Mutations at the interface of a nanobody designed against ribosomal protein S25e

The target is the 30S ribosomal protein S25e from Pyrodictium.

Target sequence: MSERSGREYTAFVPESLYKRISKEIKKEKFVTPYMVAEKYNMTVSLAKQVLRRLEKEGIVELYAPNRRAPIYIIKS

Starting nanobody, numbered sequentially along the chain: QVQLVESGGGSVQPGGSLRLSCVVSGYTDSVDMYGWFRQVPGKGLEWVSGILRKNGRAYYADSVKGRFTISQDNAKNTVYLQMNSLKPEDTAMYYCAALTVDSEKIKVTEYWGKGTQVTVSS

Structure prediction before any mutation:
Amino acid sequence: MSERSGREYTAFVPESLYKRISKEIKKEKFVTPYMVAEKYNMTVSLAKQVLRRLEKEGIVELYAPNRRAPIYIIKS
Amino acid sequence: QVQLVESGGGSVQPGGSLRLSCVVSGYTDSVDMYGWFRQVPGKGLEWVSGILRKNGRAYYADSVKGRFTISQDNAKNTVYLQMNSLKPEDTAMYYCAALTVDSEKIKVTEYWGKGTQVTVSS
Repeated sequence: MSERSGREYTAFVPESLYKRISKEIKKEKFVTPYMVAEKYNMTVSLAKQVLRRLEKEGIVELYAPNRRAPIYIIKS
Repeated sequence: QVQLVESGGGSVQPGGSLRLSCVVSGYTDSVDMYGWFRQVPGKGLEWVSGILRKNGRAYYADSVKGRFTISQDNAKNTVYLQMNSLKPEDTAMYYCAALTVDSEKIKVTEYWGKGTQVTVSS
């Protein structure tokens, strides 16, 4: 019995899922961590990590970083 | 321009309910998302809930999930927040907001109401 099988789905995003998110999110105007978490069935904490990675890659830009629910704008 | 006017605030005992309304006017078709935020004196502004105008998808902060429900009636240009099982920690000034996103200019335009007070105390 794997002690961490459930936590692995909440602890990191497989690279294939990240690439799918990266491609699909480009069709949106904006997203929030809550929108990503719900659509891709992950924790909000993990969704924030995905969005930070997308920001570092130049795909999204953080708006209003002092809010508790930040908004990420998709760069066209 | 978008204008927002909140109503429905008041005082209730713990466990009580309130329904906030936000009447929206102006260029409402430009709005991408409506939201409710709250502010407790001495603390920062906290996002409570949001709803996407075009498809009605709703999102909630963990602190209110299961107790609060955001909804919209676009025919009446009104956004609602049904607040159930209220706790003293929910005491705050509640603001309705509308957000318009311009992804080409990487710009968000925010429109805010003046707020409505919710007080939960025994």

All structures and binding effects described here are computed rather than measured, and may be mistaken.

1. The first design mutates the binder from D to A at position 32, L to Y at position 52 and E to D at position 110. The predicted effect is a large loss of binding. No reliable pose emerges, but alanine cannot keep the salt bridge to target K29, and the shorter aspartate may fall short of target Y63 and R67. The starting nanobody remains the parent sequence.

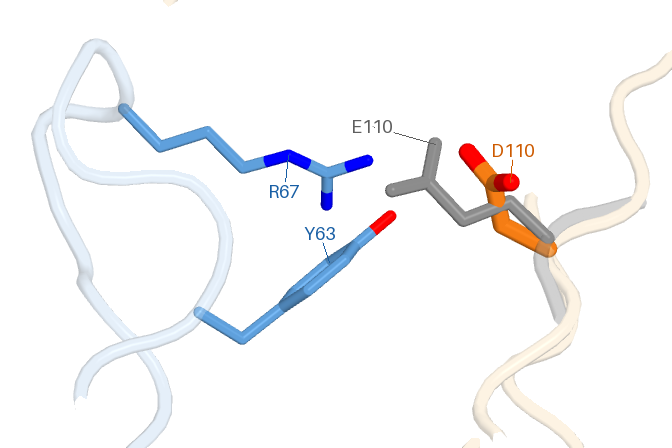
E to D at position 110, overlaid on the parent pose, with the old side chain gray, the new one orange and target Y63 and R67 blue. Dashes in these pictures mark polar contacts in a single prediction; the discussion ignores those that don't recur across predictions.

2. With S to K at position 103, I to K at position 106 and V to I at position 108, predicted affinity is lower than that of the parent sequence, which is retained. The new geometry is uncertain. Binder I106 originally lies against target E61, I73 and K75, and two added lysines may be unwelcome near target K29 and K75.

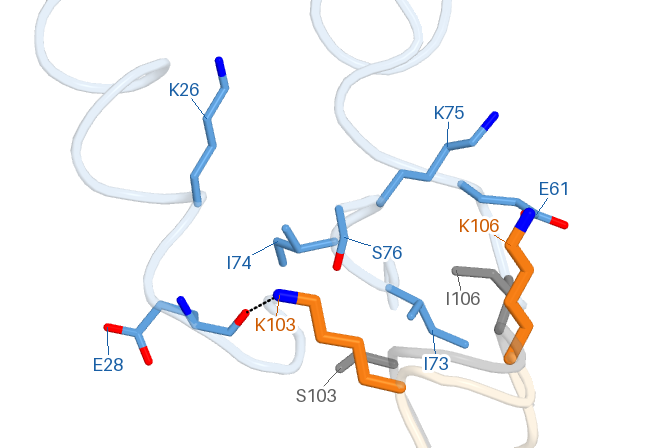
S to K at position 103 and I to K at position 106, near target E61, I73 and K75.

3. Within the binder, D to E at position 32, Y to R at position 59 and E to D at position 110 sharply decrease computed affinity and are discarded. The complex cannot be modelled confidently. Binder Y59 rests on the target's helical residues Y34, M35 and E38, where arginine may be a poor substitute for an aromatic ring.

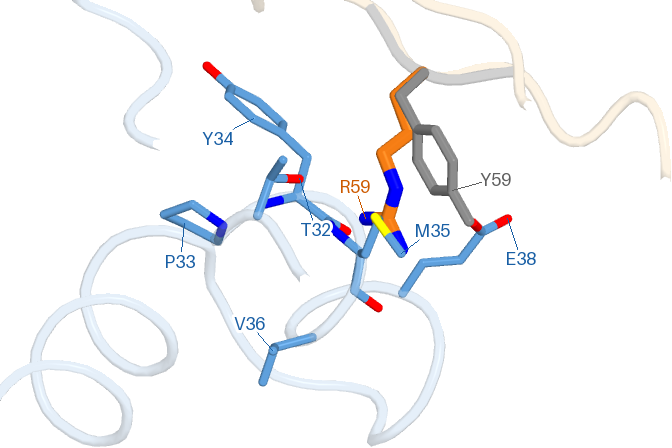
Y to R at position 59, overlaid on the parent pose beside target Y34, M35 and E38.

4. The design carrying S to Y at position 103, E to T at position 104 and V to L at position 108 is predicted to bind less tightly and is set aside. Its placement is unresolved. Binder S103 and E104 only graze the target, whereas V108 sits against target Y63 and I73, a fit that leucine might disturb.

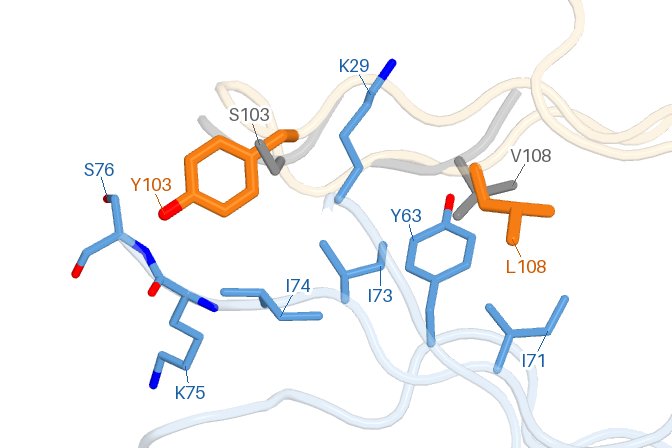
S to Y at position 103 and V to L at position 108, with target K29, Y63 and I73.

5. The binder with N to D at position 55, I to L at position 106 and K to T at position 107 is predicted to grip the target more tightly, and becomes the parent sequence. Local contacts do not explain the gain: L106 still meets target E61, I73 and K75, T107 only brushes target I73, and position 55 has no lasting contact. Elsewhere, binder V108 gains target I71, and binder R57 moves its salt bridge from target E38 to E28. Binder F37 loses its contact with target R67, and binder E46 its salt bridge to target R68.

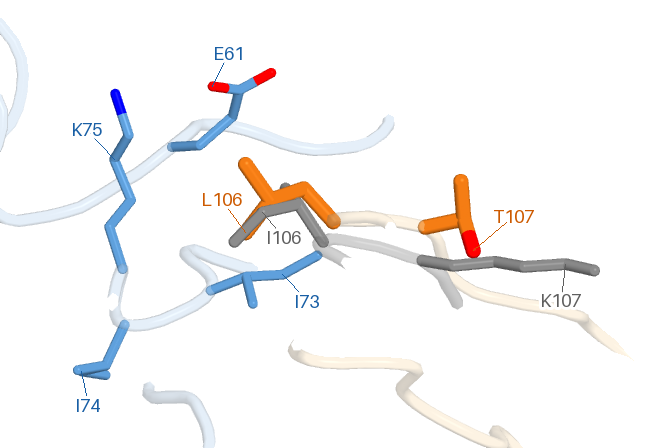
I to L at position 106 and K to T at position 107, beside target E61, I73 and K75.

6. If the binder acquires M to W at position 33, S to W at position 103 and L to N at position 106, the complex is expected to be far less stable, so the parent sequence stands. No dependable structure results, but tryptophan may crowd target F30, which binder M33 touches, and asparagine offers little nonpolar surface to target I73.

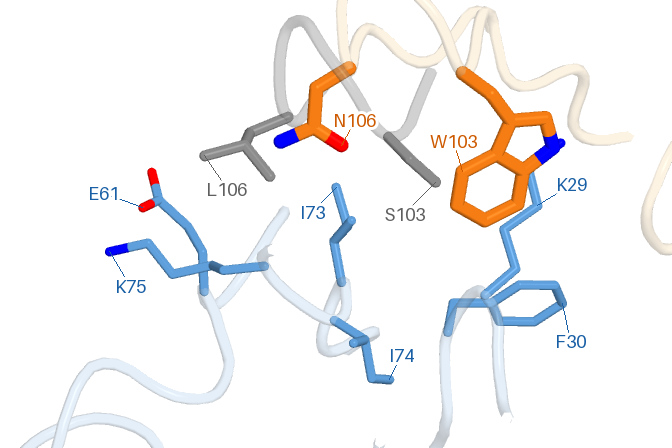
L to N at position 106 and S to W at position 103, overlaid on the parent pose near target K29, E61 and I73.

7. This design combines M to W at position 33, R to Y at position 57 and V to R at position 101. The prediction is much weaker binding, without a clear pose, and nothing is kept. Tyrosine cannot form the salt bridge to target E28. Binder V101 nestles against target K29, F30 and I73, a site probably too confined for arginine.

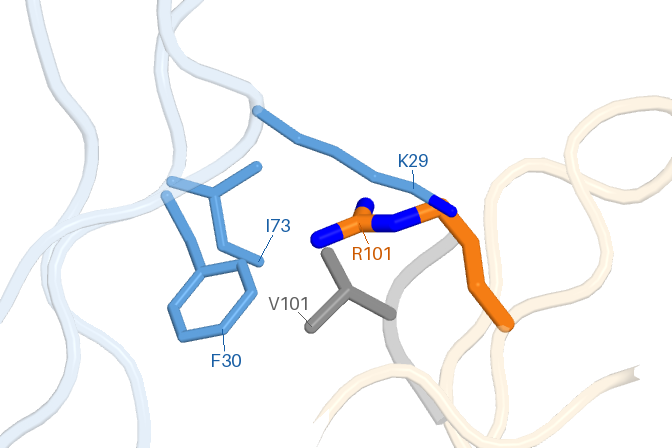
V to R at position 101, overlaid on the parent pose among target K29, F30 and I73.

8. With L to Q at position 106, T to S at position 107 and V to I at position 108, modelled affinity falls far below that of the parent sequence, which is retained. Positions 107 and 108 keep their contacts, but binder Q106 loses target E61 and I73 and touches only K75. This suggests that position 106 needs a nonpolar side chain, although that mutation is not tested alone.

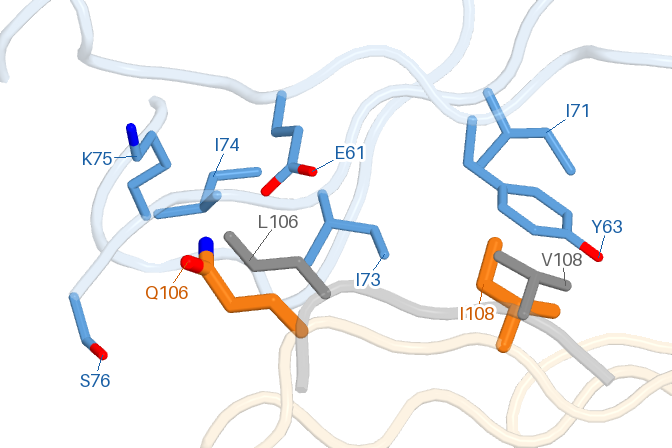
L to Q at position 106 and V to I at position 108, with target E61, Y63, I73 and K75.

9. Mutating D to W at position 32, Y to M at position 59 and V to M at position 108 greatly decreases predicted affinity, and the design is dropped. Its binding mode is unclear. Plausible costs are the loss of the charge paired with target K29 and of the ring lying on target M35 and E38.

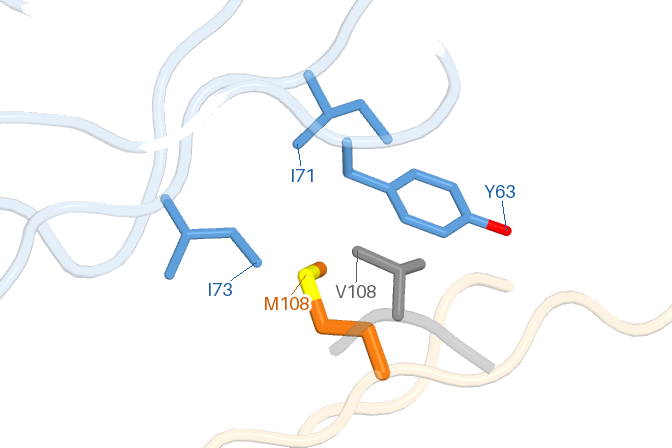
V to M at position 108, overlaid on the parent pose against target Y63, I71 and I73.

10. The design carrying L to Y at position 99, T to I at position 100 and S to Q at position 103 is predicted to bind more tightly, and becomes the parent sequence. Where serine only skims target K29 and I73, glutamine lies against both and hydrogen-bonds to the backbone of target I74, so its longer reach plausibly helps. Binder Y99 keeps the contact with target I71, and position 100 still has no persistent partner. Binder M33 also gains target T32 and I71, and binder L52 gains target M35.

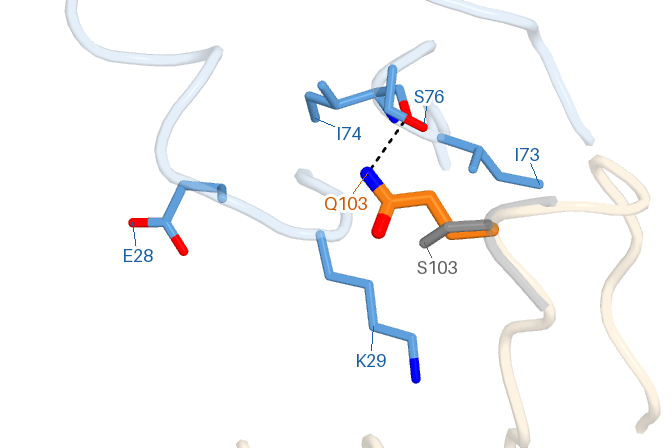
S to Q at position 103, with target K29, I73 and I74.

11. The binder with D to F at position 32, L to F at position 52 and T to N at position 107 has a much looser predicted grip and is not kept. The model settles on no pose. Phenylalanine at position 32 cannot form the salt bridge to target K29, and at position 52 it may fit target F30 and M35 less well than leucine.

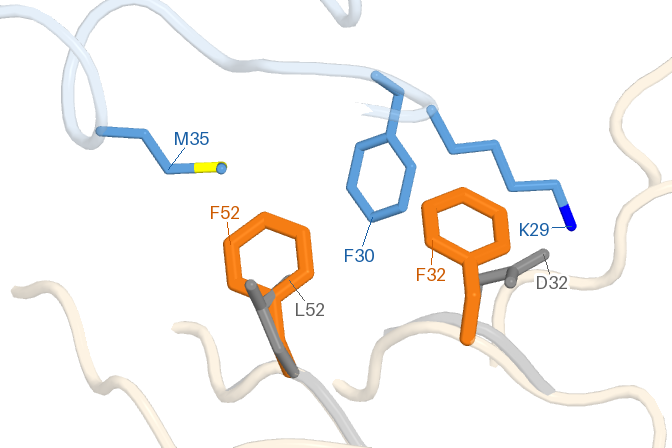
L to F at position 52 and D to F at position 32, overlaid on the parent pose by target K29, F30 and M35.

12. Given D to T at position 32, Y to N at position 59 and L to P at position 106, the complex is expected to be far less stable, and the parent sequence stays. The new contacts are unknown, but three sites may suffer together: the salt bridge to target K29, the cover over target Y34 and M35, and the packing on target I73.

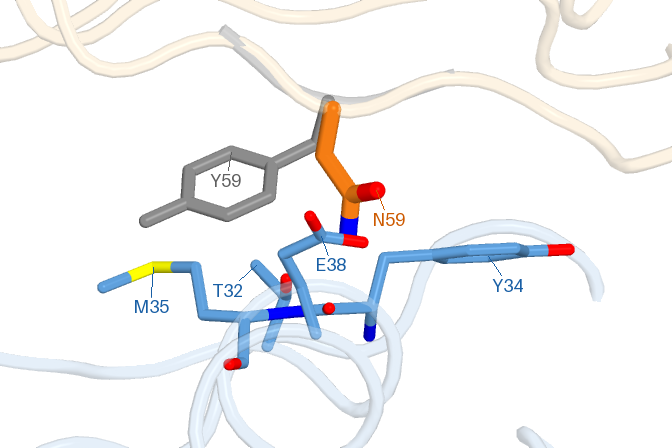
Y to N at position 59, overlaid on the parent pose beside target Y34, M35 and E38.

13. This design introduces L to E at position 52, Y to F at position 59 and E to K at position 110. Predicted binding is greatly reduced, with no trustworthy pose, and the mutations are discarded. Glutamate would bring a charge against nonpolar target F30 and M35, while lysine may forfeit the hydrogen bond between binder E110 and target Y63.

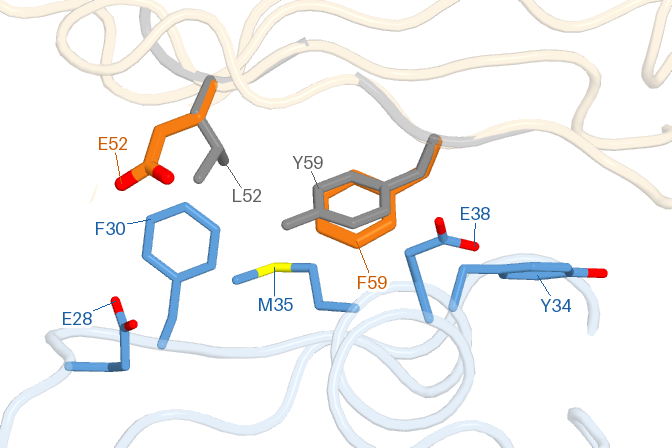
Y to F at position 59 and L to E at position 52, overlaid on the parent pose near target F30, Y34 and M35.

14. With D to N at position 55, Y to L at position 99 and Q to S at position 103, all reversions, computed affinity is far lower, and the parent sequence is retained. Serine loses the hydrogen bond to target I74 and only grazes K29 and I73, while leucine scarcely reaches target I71. Binder M33 loses target T32 and I71, and binder L45 its backbone hydrogen bond to target R68. These losses suggest that Y99 and Q103 support the interface, though their effects cannot be separated from that of D55.

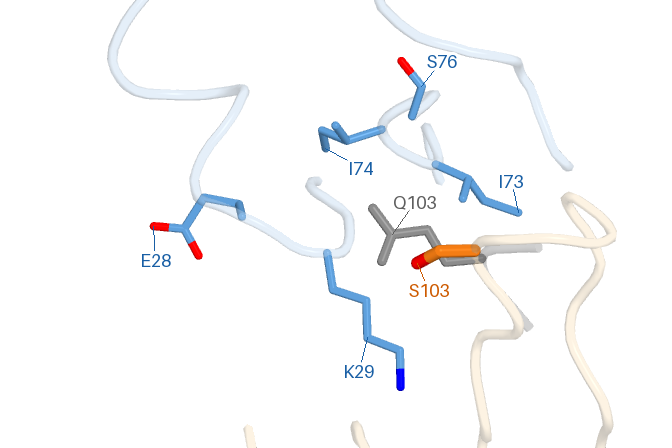
Q to S at position 103, with target K29, I73 and I74.

15. Within the binder, D to S at position 32, M to H at position 33 and L to K at position 52 markedly decrease predicted affinity and are not adopted. The design cannot be placed with confidence. All three original residues touch target F30, whose ring probably suits methionine and leucine better than their more polar replacements.

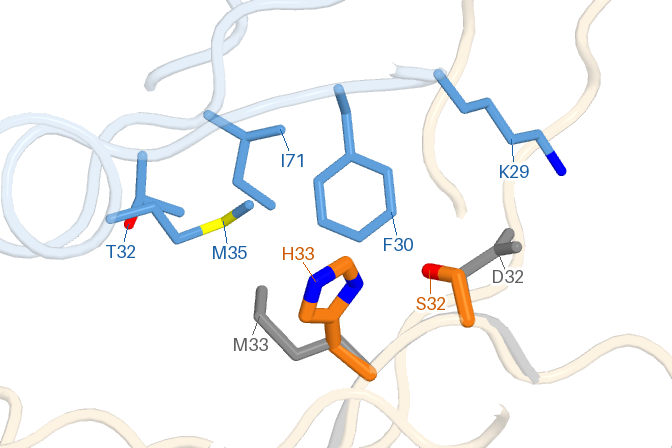
M to H at position 33 and D to S at position 32, overlaid on the parent pose near target K29, F30, T32 and I71.

16. The design carrying L to K at position 106, V to L at position 108 and E to Y at position 110 is predicted to bind far less tightly and is dropped. Its pose is undetermined. The original residues cover the target's strands at E61, Y63, I71 and I73, where the altered charge and added bulk may spoil a close fit.

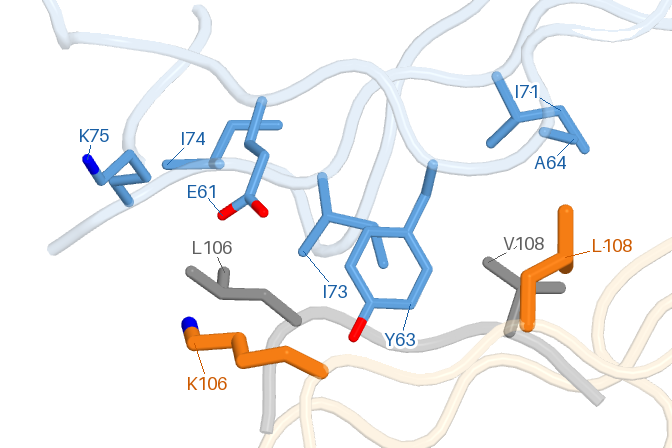
V to L at position 108 and L to K at position 106, with target E61, Y63, I71 and I73.

17. The binder with L to G at position 52, R to M at position 57 and V to F at position 101 is modelled as gripping far less tightly, leaving the parent sequence unchanged. No convincing arrangement is found. Glycine has no side chain for target F30 and M35, methionine has no charge for target E28, and phenylalanine may overfill the space beside target F30 and I73.

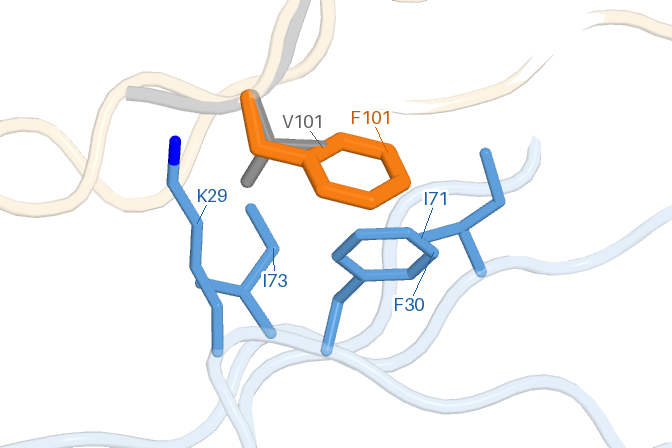
V to F at position 101, overlaid on the parent pose among target K29, F30 and I73.

18. If the binder acquires Y to L at position 59, Q to E at position 103 and V to M at position 108, the complex is expected to be far less stable, so none is kept. The structure is uncertain. Glutamate lacks the amide hydrogens with which glutamine may bond to the backbone of target I74, and leucine may cover the target helix less well than tyrosine.

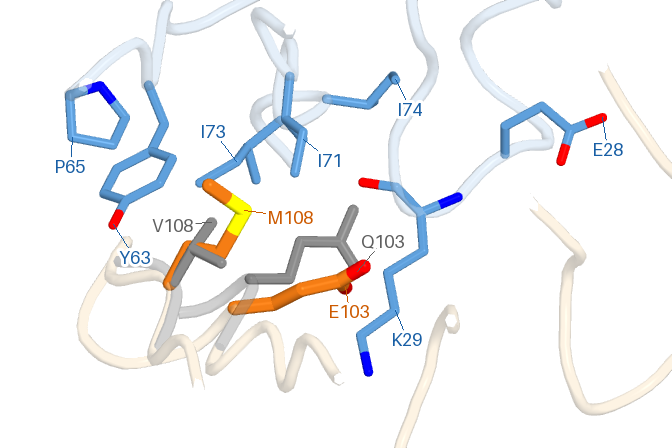
Q to E at position 103 and V to M at position 108, overlaid on the parent pose near target K29, Y63, I73 and I74.

Design 10 is the best overall, carrying D55, L106 and T107 from design 5 together with Y99, I100 and Q103. It is predicted to bind far better than the starting nanobody, and its interface is modelled with moderate confidence.

Final sequence: QVQLVESGGGSVQPGGSLRLSCVVSGYTDSVDMYGWFRQVPGKGLEWVSGILRKDGRAYYADSVKGRFTISQDNAKNTVYLQMNSLKPEDTAMYYCAAYIVDQEKLTVTEYWGKGTQVTVSS

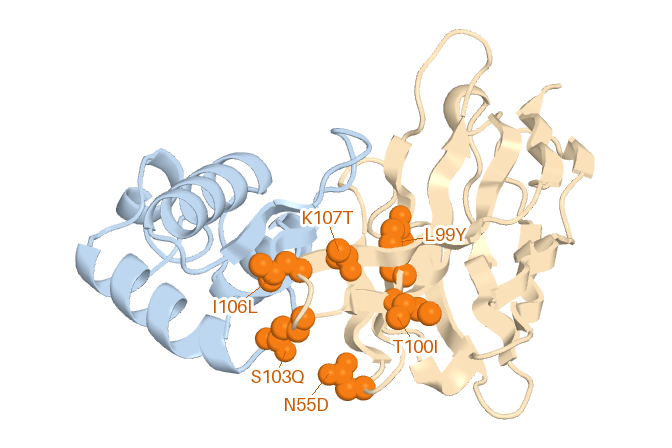
The final complex, with the target pale blue, the binder pale orange and the side chains that differ from the start as orange spheres.

The predictions favor a binder that covers the target's nonpolar surface at F30, M35, I71 and I73 with moderately sized hydrophobic side chains: binder M33 in CDR1, L52 in CDR2, and V101, L106 and V108 in CDR3. Aromatic residues extend this cover, with binder Y59 on the target helix at Y34, M35 and E38, binder Y99 on target I71, and framework W47 on target Y34 and A69.

Around this core, the favored design pairs binder D32 with target K29 and binder R57 with target E28 through salt bridges. Binder E110 hydrogen-bonds to target Y63, and the long, neutral Q103 reaches the backbone of target I74.

The predictions disfavor designs that replace binder D32, Y59 or E110, put polar or charged residues at positions 52 or 106, or enlarge the side chains at positions 33, 52, 101 or 108. Because the mutations always come in groups, each of these preferences is an inference from combined effects.